Q: The target is the lactose-specific phosphotransferase enzyme IIA component from Bacillales.

Target sequence: MDGIELASFEIISSVGAARSSIMEAMQFARQGQFKRAYEKIDEANAYLSDGHKKHVELIQKESSGDQITVTILFMHAEDQFMTTYSLRDVTYEMIAIWEELKSEERPRVK

Starting nanobody, numbered sequentially: QVQLQESGGGLVQAGGSLRLSCAASGNTFRKIGLGWYRQAPGKEREFVAAINQDGMTLYADSVKGRFTISRDNAKNTVYLQMNSLKPEDTAVYYCASLSGKYWGQGTQVTVSS

Computed backbone of the complex, before any changes:
């Protein structure tokens, strides 16, 4: 077992938890529960931060001259990480747009 | 916020078996992966086995085929079944989240020849 395989497994686990929270955020937003939706995005950010720490540790090891063998599991960890970041960003914008549209249906008086 | 508590360590003869348990408390057990790590005196802590929230497993080469990790979501518990134990398996075994954020206090496993 080399360290890249373990790090990849750890990243995939953290990112999977983040993705689950992002999907929950979308469900709350569809129900009009925007405060809860944003809370789930914050939860996803915490899981992504956990995965990011493992990713940074791996990058620092490679930068110090250690050889790192790219595996299919590592490539999967990278694609899961990047796609989940994108999903979070898109979901945040979708929630904001949905919230704005609901505000226009019931405009607030300033 | 997870608290982890190991149990099941002890003294066993080479070739014997032990089953370690890691009981988790808190509200996030089902969303996280957990793993077992071990540290022998004078050595760095090393990875033993992990299981993620979907039940996928990973084993260190030194234990593959001898150790089995499993998880029971109803009991918020992860198990490590250790078979065919060798003196070099002697260590303190720690349960930890895969993020490295939460660690148990450790349980001693001693394998005599």
């Amino acid at each position: 077992m080399d360290g890249i395989e373990l790090a990849s497994f750890e990243i995939i686990s953290s990112v999977g938890a983040a993705r689950s929270s992002i999907m929950e955020a979308m469900q709350f937003a569809r129900q009009g529960q925007f405060k809860r939706a944003y809370e789930k995005i914050d939860e996803a950010n915490a899981y992504l931060s956990d995965g990011h720490k493992k990713h940074v540790e791996l990058i620092q090891k490679e930068s110090s001259g250690d050889q790192i063998t790219v595996t299919i599991l590592f490539m999967h960890a990278e694609d899961q990480f990047m796609t989940t970041y994108s999903l979070r960003d898109v979901t945040y914008e979708m929630i904001a747009i949905w919230e704005e549209l609901k505000s226009e249906e019931r405009p607030r008086v300033k | 916020q997870v608290q982890l508590q190991e149990s099941g360590g002890g003294l066993v003869q080479a070739g014997g078996s032990l089953r370690l348990s890691c009981a988790a408390s808190g509200n996030t057990f089902r969303k996280i992966g957990l793993g077992w790590y071990r540290q022998a005196p004078g050595k760095e802590r090393e990875f033993v086995a992990a299981i993620n929230q979907d039940g996928m497993t990973l084993y260190a080469d030194s234990v593959k085929g001898r150790f089995t990790i499993s998880r029971d979501n109803a009991k918020n518990t992860v198990y490590l079944q250790m078979n065919s134990l060798k003196p070099e398996d002697t260590a303190v075994y720690y349960c930890a989240s895969l993020s490295g954020k939460y660690w148990g206090q450790g349980t001693q496993v001693t394998v005599s020849s």

A: Every structure and effect described here is a computed prediction, with no binding measurements behind it.

Q: What does changing the nanobody's Lys101 to Arg, in CDR3, do?

A: Predicted affinity increases. Lysine has no steady partner, whereas arginine forms a salt bridge with target Asp50, hydrogen-bonds to the backbone of target Ala46 and rests against both. Its broad guanidinium group probably bridges them more easily. This design becomes the template for the next step.

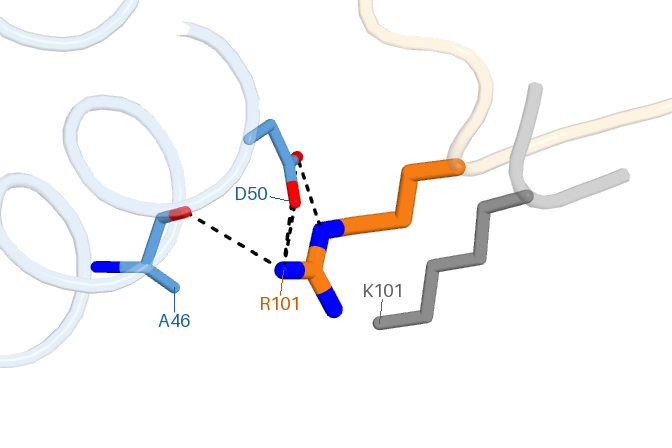
Lys101 to Arg beside Ala46 and Asp50, with the old side chain gray, the new one orange and target residues blue. Only one of the repeated predictions is pictured each time, with dashes for its possible hydrogen bonds; some don't hold up in repeat predictions, and the text doesn't count them.

Q: What about Ile32 to Leu in CDR1, with Met56 to Ile in CDR2?

A: The pair is predicted to bind better, and both join the template. Ile32 only grazes the target, while leucine, branching farther from the backbone, settles against target Tyr47. Position 56 meets target Phe9 either way. The new packing may help, but neither substitution is tested alone.

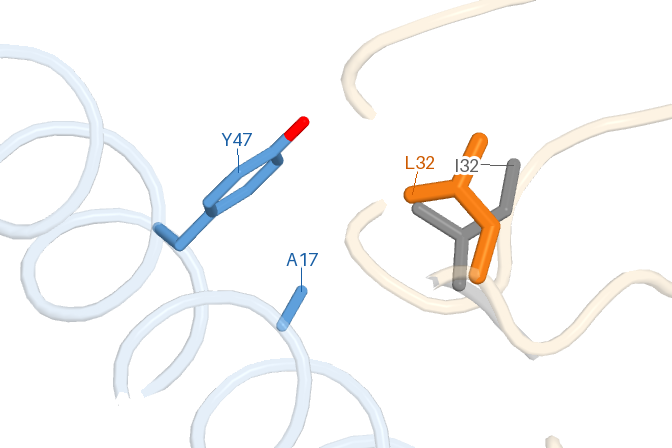
Ile32 to Leu, with target Ala17 and Tyr47.

Q: And Leu98 to Asn with Arg101 to Asn, both in CDR3?

A: Predicted affinity decreases sharply. Leu98 lies against target Phe9, Glu10 and Ser13; the polar asparagine keeps only Ser13, adding a hydrogen bond there. Asn101 cannot form the salt bridge to target Asp50. Losing nonpolar contact and charge pairing together probably outweighs the new bond.

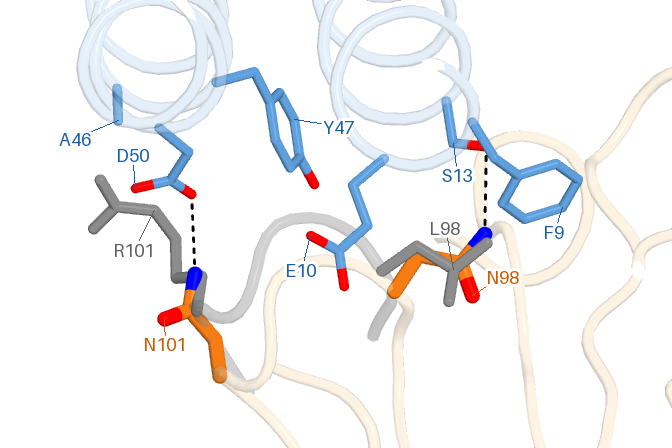
Leu98 to Asn and Arg101 to Asn, with target Phe9, Glu10, Ser13, Ala46, Tyr47 and Asp50.

Q: How does Leu98 to Lys fare with Tyr102 to Asp, also in CDR3?

A: It is predicted to bind far worse. No reliable placement emerges, so the new contacts are unknown. Charges replace both Leu98 and a tyrosine that leans on and hydrogen-bonds to target Tyr47, and either could be responsible.

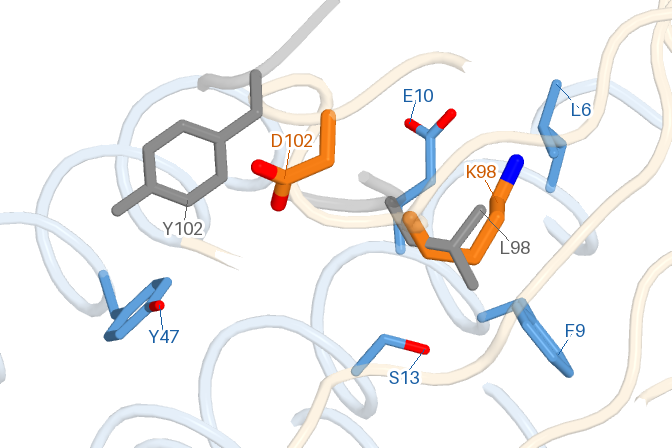
Leu98 to Lys and Tyr102 to Asp, with target Leu6, Phe9, Glu10, Ser13 and Tyr47.

Q: Suppose the step is Gln53 to Ser in CDR2, plus Arg101 to Phe?

A: Predicted affinity drops steeply, and the binding arrangement is again uncertain. Gln53 hydrogen-bonds to the side chain and backbone of target Ser13, which serine may be too short to match. Phenylalanine has no charge to offer target Asp50.

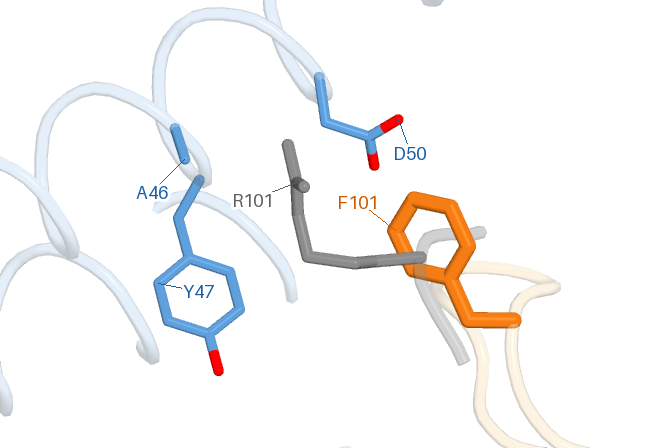
Arg101 to Phe, with target Ala46, Tyr47 and Asp50.

Q: What follows from Gly33 to Asn in CDR1 and Ile51 to His in CDR2?

A: A large decrease in predicted affinity. Gly33 hydrogen-bonds through its backbone to target Ser13. Asparagine bonds to that residue's backbone, but the nanobody's Leu32, Tyr37 and Gln53 each lose an interaction, suggesting crowding. Position 51 only skims target Phe9 in both versions.

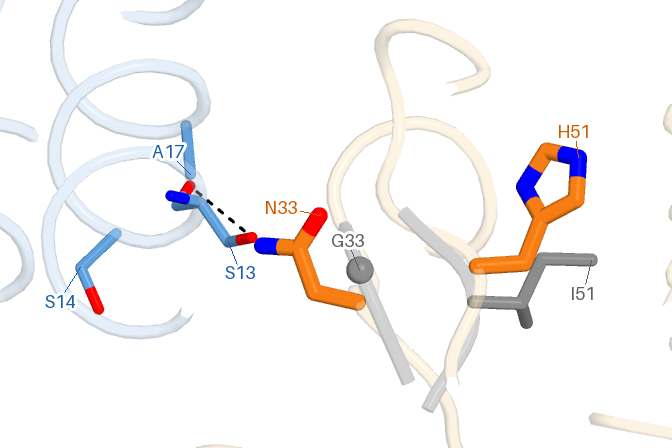
Gly33 to Asn and Ile51 to His, with target Ser13, Ser14 and Ala17.

Q: And Gly33 to Ala with Tyr102 to Phe?

A: This is predicted to bind much worse. Alanine loses glycine's bond to target Ser13, and the nanobody's Gln53 loses one too. Phe102, lacking the hydroxyl, no longer holds target Tyr47. Both small changes remove hydrogen bonds, so their shares are unclear.

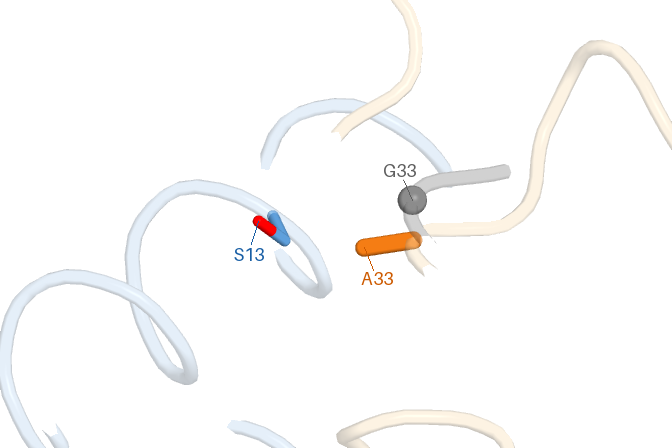
Gly33 to Ala, with target Ser13.

Q: What happens with Thr28 to Asn and Leu34 to Phe, both in CDR1?

A: Predicted affinity increases, and the template takes both. Thr28 has no stable contact, but asparagine's amide hydrogen-bonds to target Tyr47. Position 34 has no lasting partner before or after, and the nanobody's Ile56 and Ser99 slip off target Phe9 and Ser14, respectively. The new bond may explain the gain, though Phe34 could act indirectly.

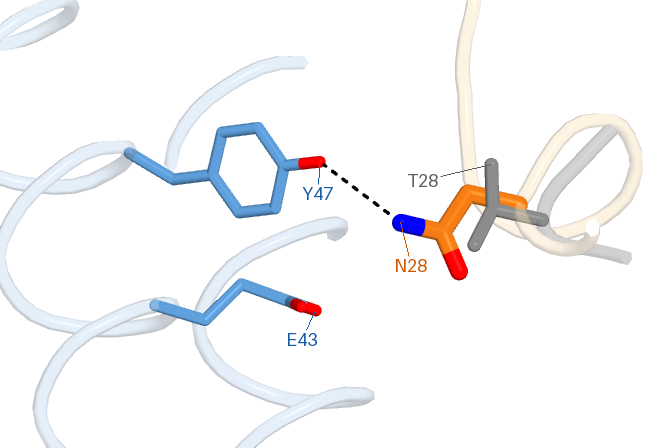
Thr28 to Asn, with target Glu43 and Tyr47.

Q: How about Tyr59 to His in CDR2, with Leu98 to Tyr?

A: The design is predicted to bind far worse. Position 59 stays marginal, and Tyr98 touches the same target residues as leucine. Yet the nanobody's Gly33, Gln53 and Arg101 each lose a hydrogen bond, perhaps because the ring displaces neighboring loops.

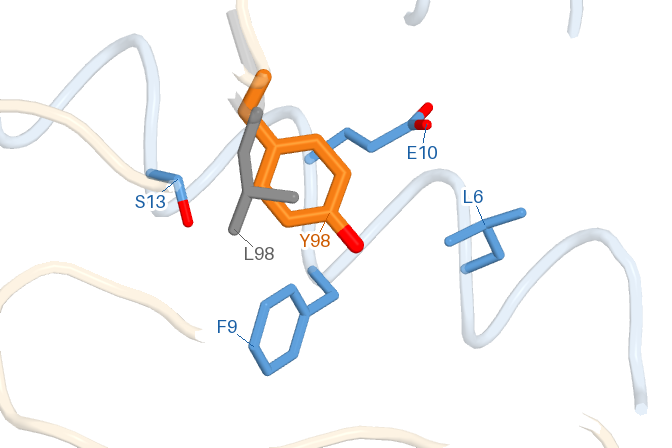
Leu98 to Tyr, with target Leu6, Phe9, Glu10 and Ser13.

Q: And Leu58 to Asn in CDR2, with Leu98 to Phe?

A: Predicted affinity decreases greatly. Leu58 covers target Met1, Glu5, Leu6 and Phe9, whereas asparagine keeps only Met1 and Phe9, and the nanobody's Asp61 lets go of Met1. Phe98 retains leucine's partners. A polar amide likely suits this mostly nonpolar patch poorly, though the ring may also cost something.

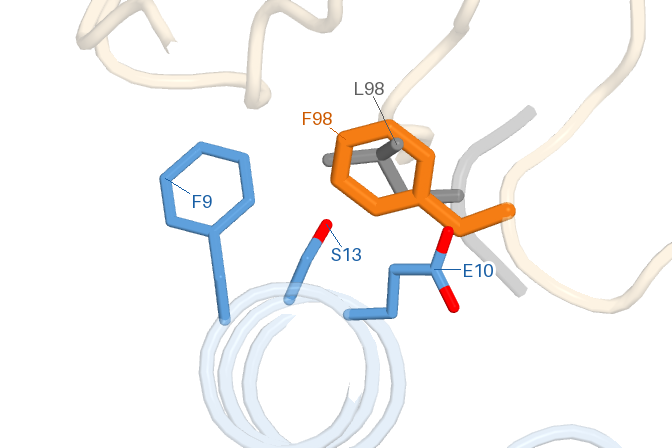
Leu98 to Phe, with target Phe9, Glu10 and Ser13.

Q: What do Asn28 to Phe and Leu58 to Phe do?

A: Together they are predicted to bind worse. Phe28 cannot make asparagine's hydrogen bond to target Tyr47, and Phe58 loses target Met1 while keeping leucine's other partners. The nanobody's Lys31 and Leu32 gain contact with target Ala17, apparently without compensating.

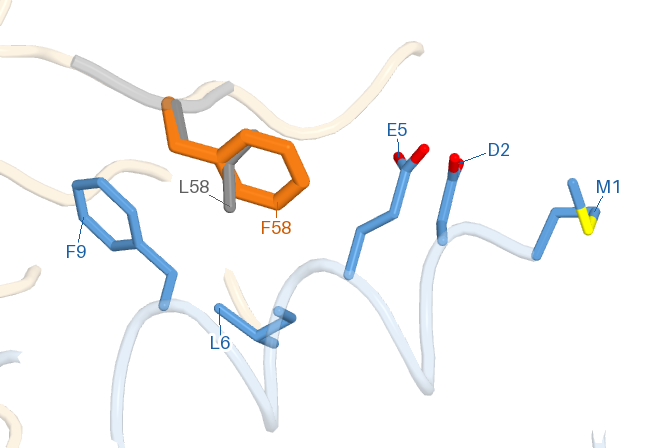
Leu58 to Phe, with target Met1, Asp2, Glu5, Leu6 and Phe9.

Q: What about Leu32 to Phe with Leu98 to Tyr?

A: Predicted affinity falls a long way. Phe32 still meets target Tyr47, but Tyr98 gives up target Phe9 and Glu10, and the nanobody's Asn28 loses its hydrogen bond. The larger rings may not fit where the leucines do.

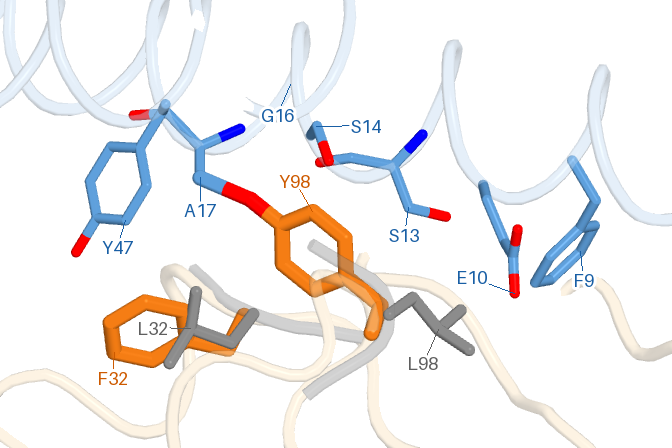
Leu98 to Tyr and Leu32 to Phe, with target Phe9, Glu10, Ser13, Ser14, Gly16, Ala17 and Tyr47.

Q: And Thr57 to Ser in CDR2, with Tyr102 to Ile?

A: That variant is predicted to bind worse. Position 57 loses only a glancing touch on target Phe9. Isoleucine cannot replace tyrosine's hydrogen bond to target Tyr47, which seems the likelier cause.

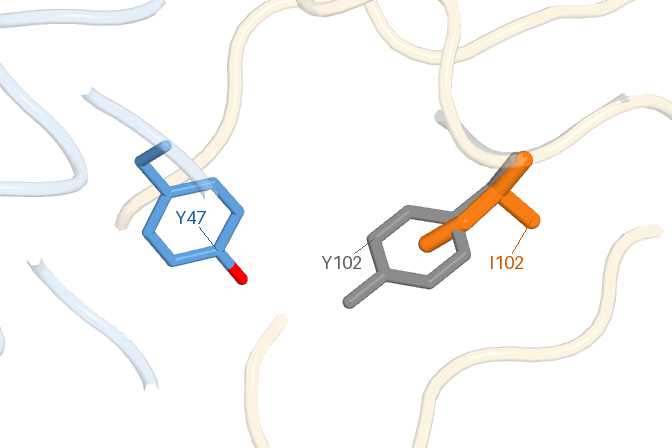
Tyr102 to Ile, with target Tyr47.

Q: How does Arg30 to Ser in CDR1 fare with Arg101 to Lys?

A: Predicted affinity decreases substantially. Position 30 has no steady partner either way. Lys101 only brushes target Asp50, and the adjacent Tyr102 loses its bond to target Tyr47. As in the first step, positive charge alone appears insufficient, although Ser30 may contribute to the loss.

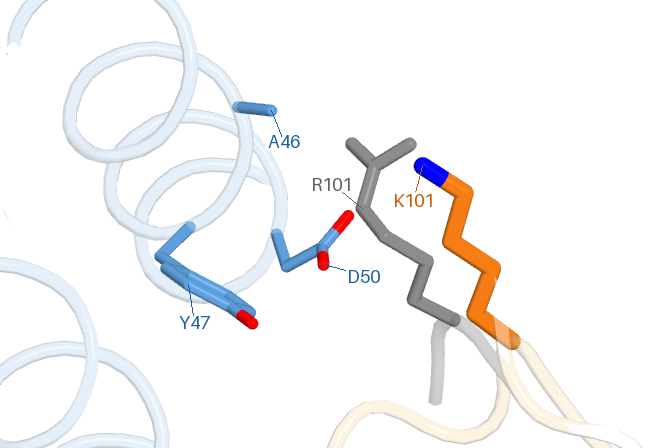
Arg101 to Lys, with target Ala46, Tyr47 and Asp50.

Q: What comes of Asn28 to Lys and Tyr102 to Trp?

A: The combination is predicted to bind worse. Both positions lose their hydrogen bonds to target Tyr47, though tryptophan lies against it. Lys28 gains a salt bridge with target Glu43, but repulsion from nearby target Lys40 may offset that.

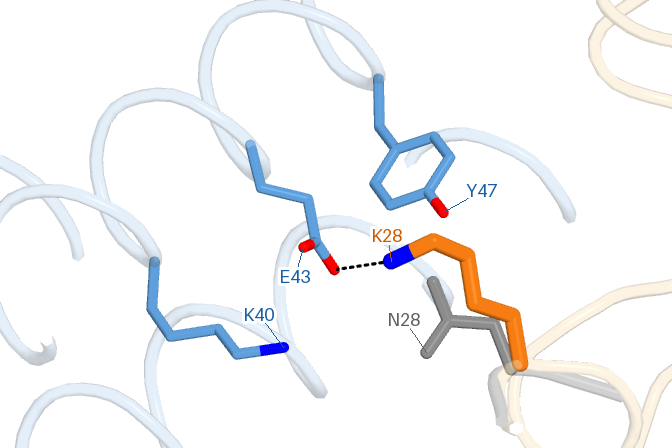
Asn28 to Lys, with target Lys40, Glu43 and Tyr47.

Q: And Tyr59 to Arg alone?

A: Predicted affinity is essentially unchanged, and the template keeps tyrosine. Either side chain hardly reaches target Met1. This tolerance hints that Tyr98 is the more damaging partner in the earlier pairing with His59.

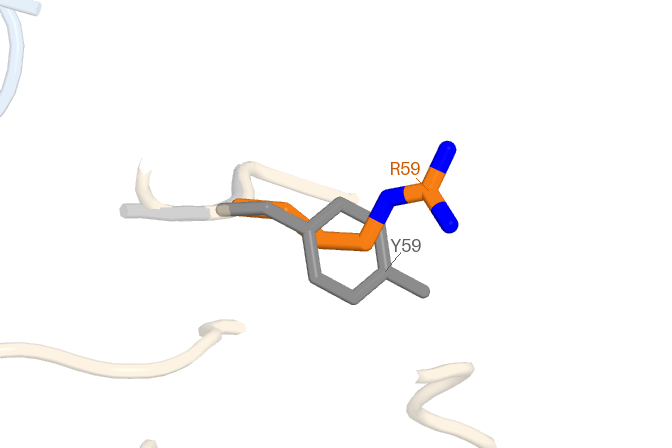
Tyr59 to Arg, with no target residue close enough to draw.

Q: What about Arg101 to Ser alone?

A: Predicted affinity decreases. Serine hydrogen-bonds to target Asp50, but the salt bridge and the contacts with target Ala46 disappear, as does the bond from the nanobody's Tyr102. A short, neutral side chain seems to do only part of arginine's job.

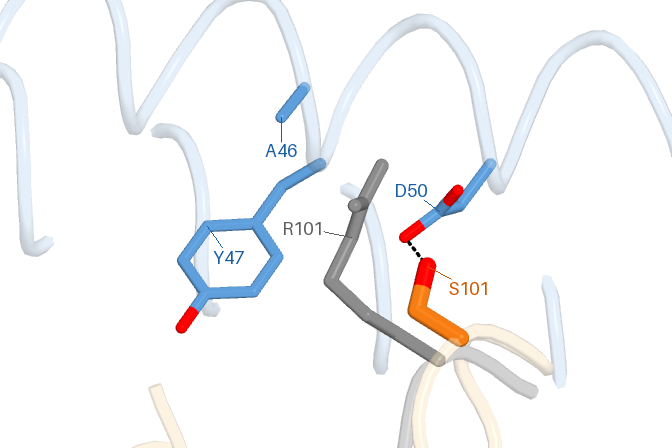
Arg101 to Ser, with target Ala46, Tyr47 and Asp50.

Q: And Gly33 to Ser alone?

A: It is predicted to bind far worse. Serine hydrogen-bonds to target Ser13 in place of glycine's backbone bond, but the nanobody's Gln53 loses a bond and packing there, and Leu98 leaves target Glu10. Together with the alanine and asparagine variants, this suggests there is little room for any side chain.

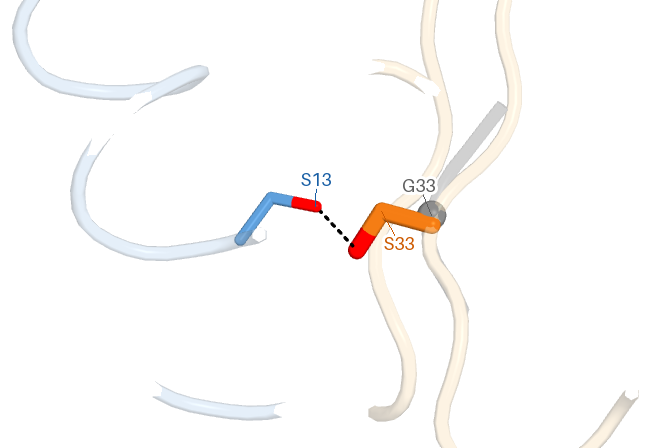
Gly33 to Ser, with target Ser13.

Q: Which design is best overall?

A: The template carrying Thr28 to Asn, Ile32 to Leu, Leu34 to Phe, Met56 to Ile and Lys101 to Arg. It is predicted to bind far better than the start, with a confidently modelled interface.

Final sequence: QVQLQESGGGLVQAGGSLRLSCAASGNNFRKLGFGWYRQAPGKEREFVAAINQDGITLYADSVKGRFTISRDNAKNTVYLQMNSLKPEDTAVYYCASLSGRYWGQGTQVTVSS

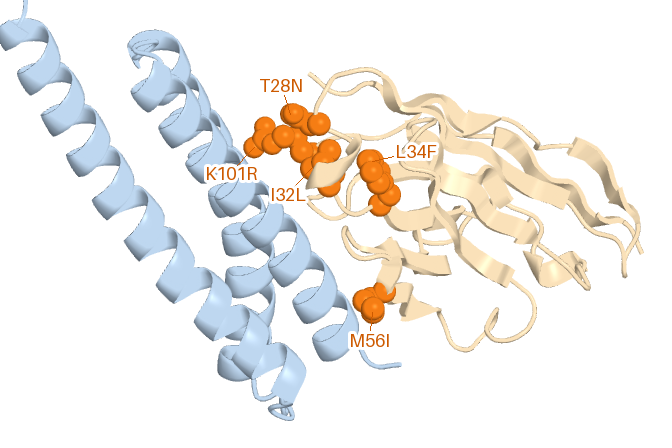
The whole final complex, with the target pale blue, the nanobody pale orange and side chains that differ from the start as orange spheres.

Q: What does this target want from a binder?

A: The predictions favor leucines at nanobody positions 58 and 98, flanking target Phe9, and Gly33 and Gln53 hydrogen-bonding to target Ser13. Arg101 suits target Asp50 and Ala46, while Asn28 and Tyr102 hydrogen-bond to target Tyr47 and Leu32 rests against it.

Other nanobody contacts are present but never varied: Lys31 pairs with target Glu24 and Glu43, Ala50 and Asn52 meet Phe9, and framework residues Tyr37, Phe47 and Asp61 hold the target's N-terminal stretch.

The predictions disfavor a side chain at 33 and every replacement tried for Arg101. On evidence from paired substitutions only, they also disfavor polar or aromatic residues at 58 and 98, and losing the hydrogen bonds to target Tyr47.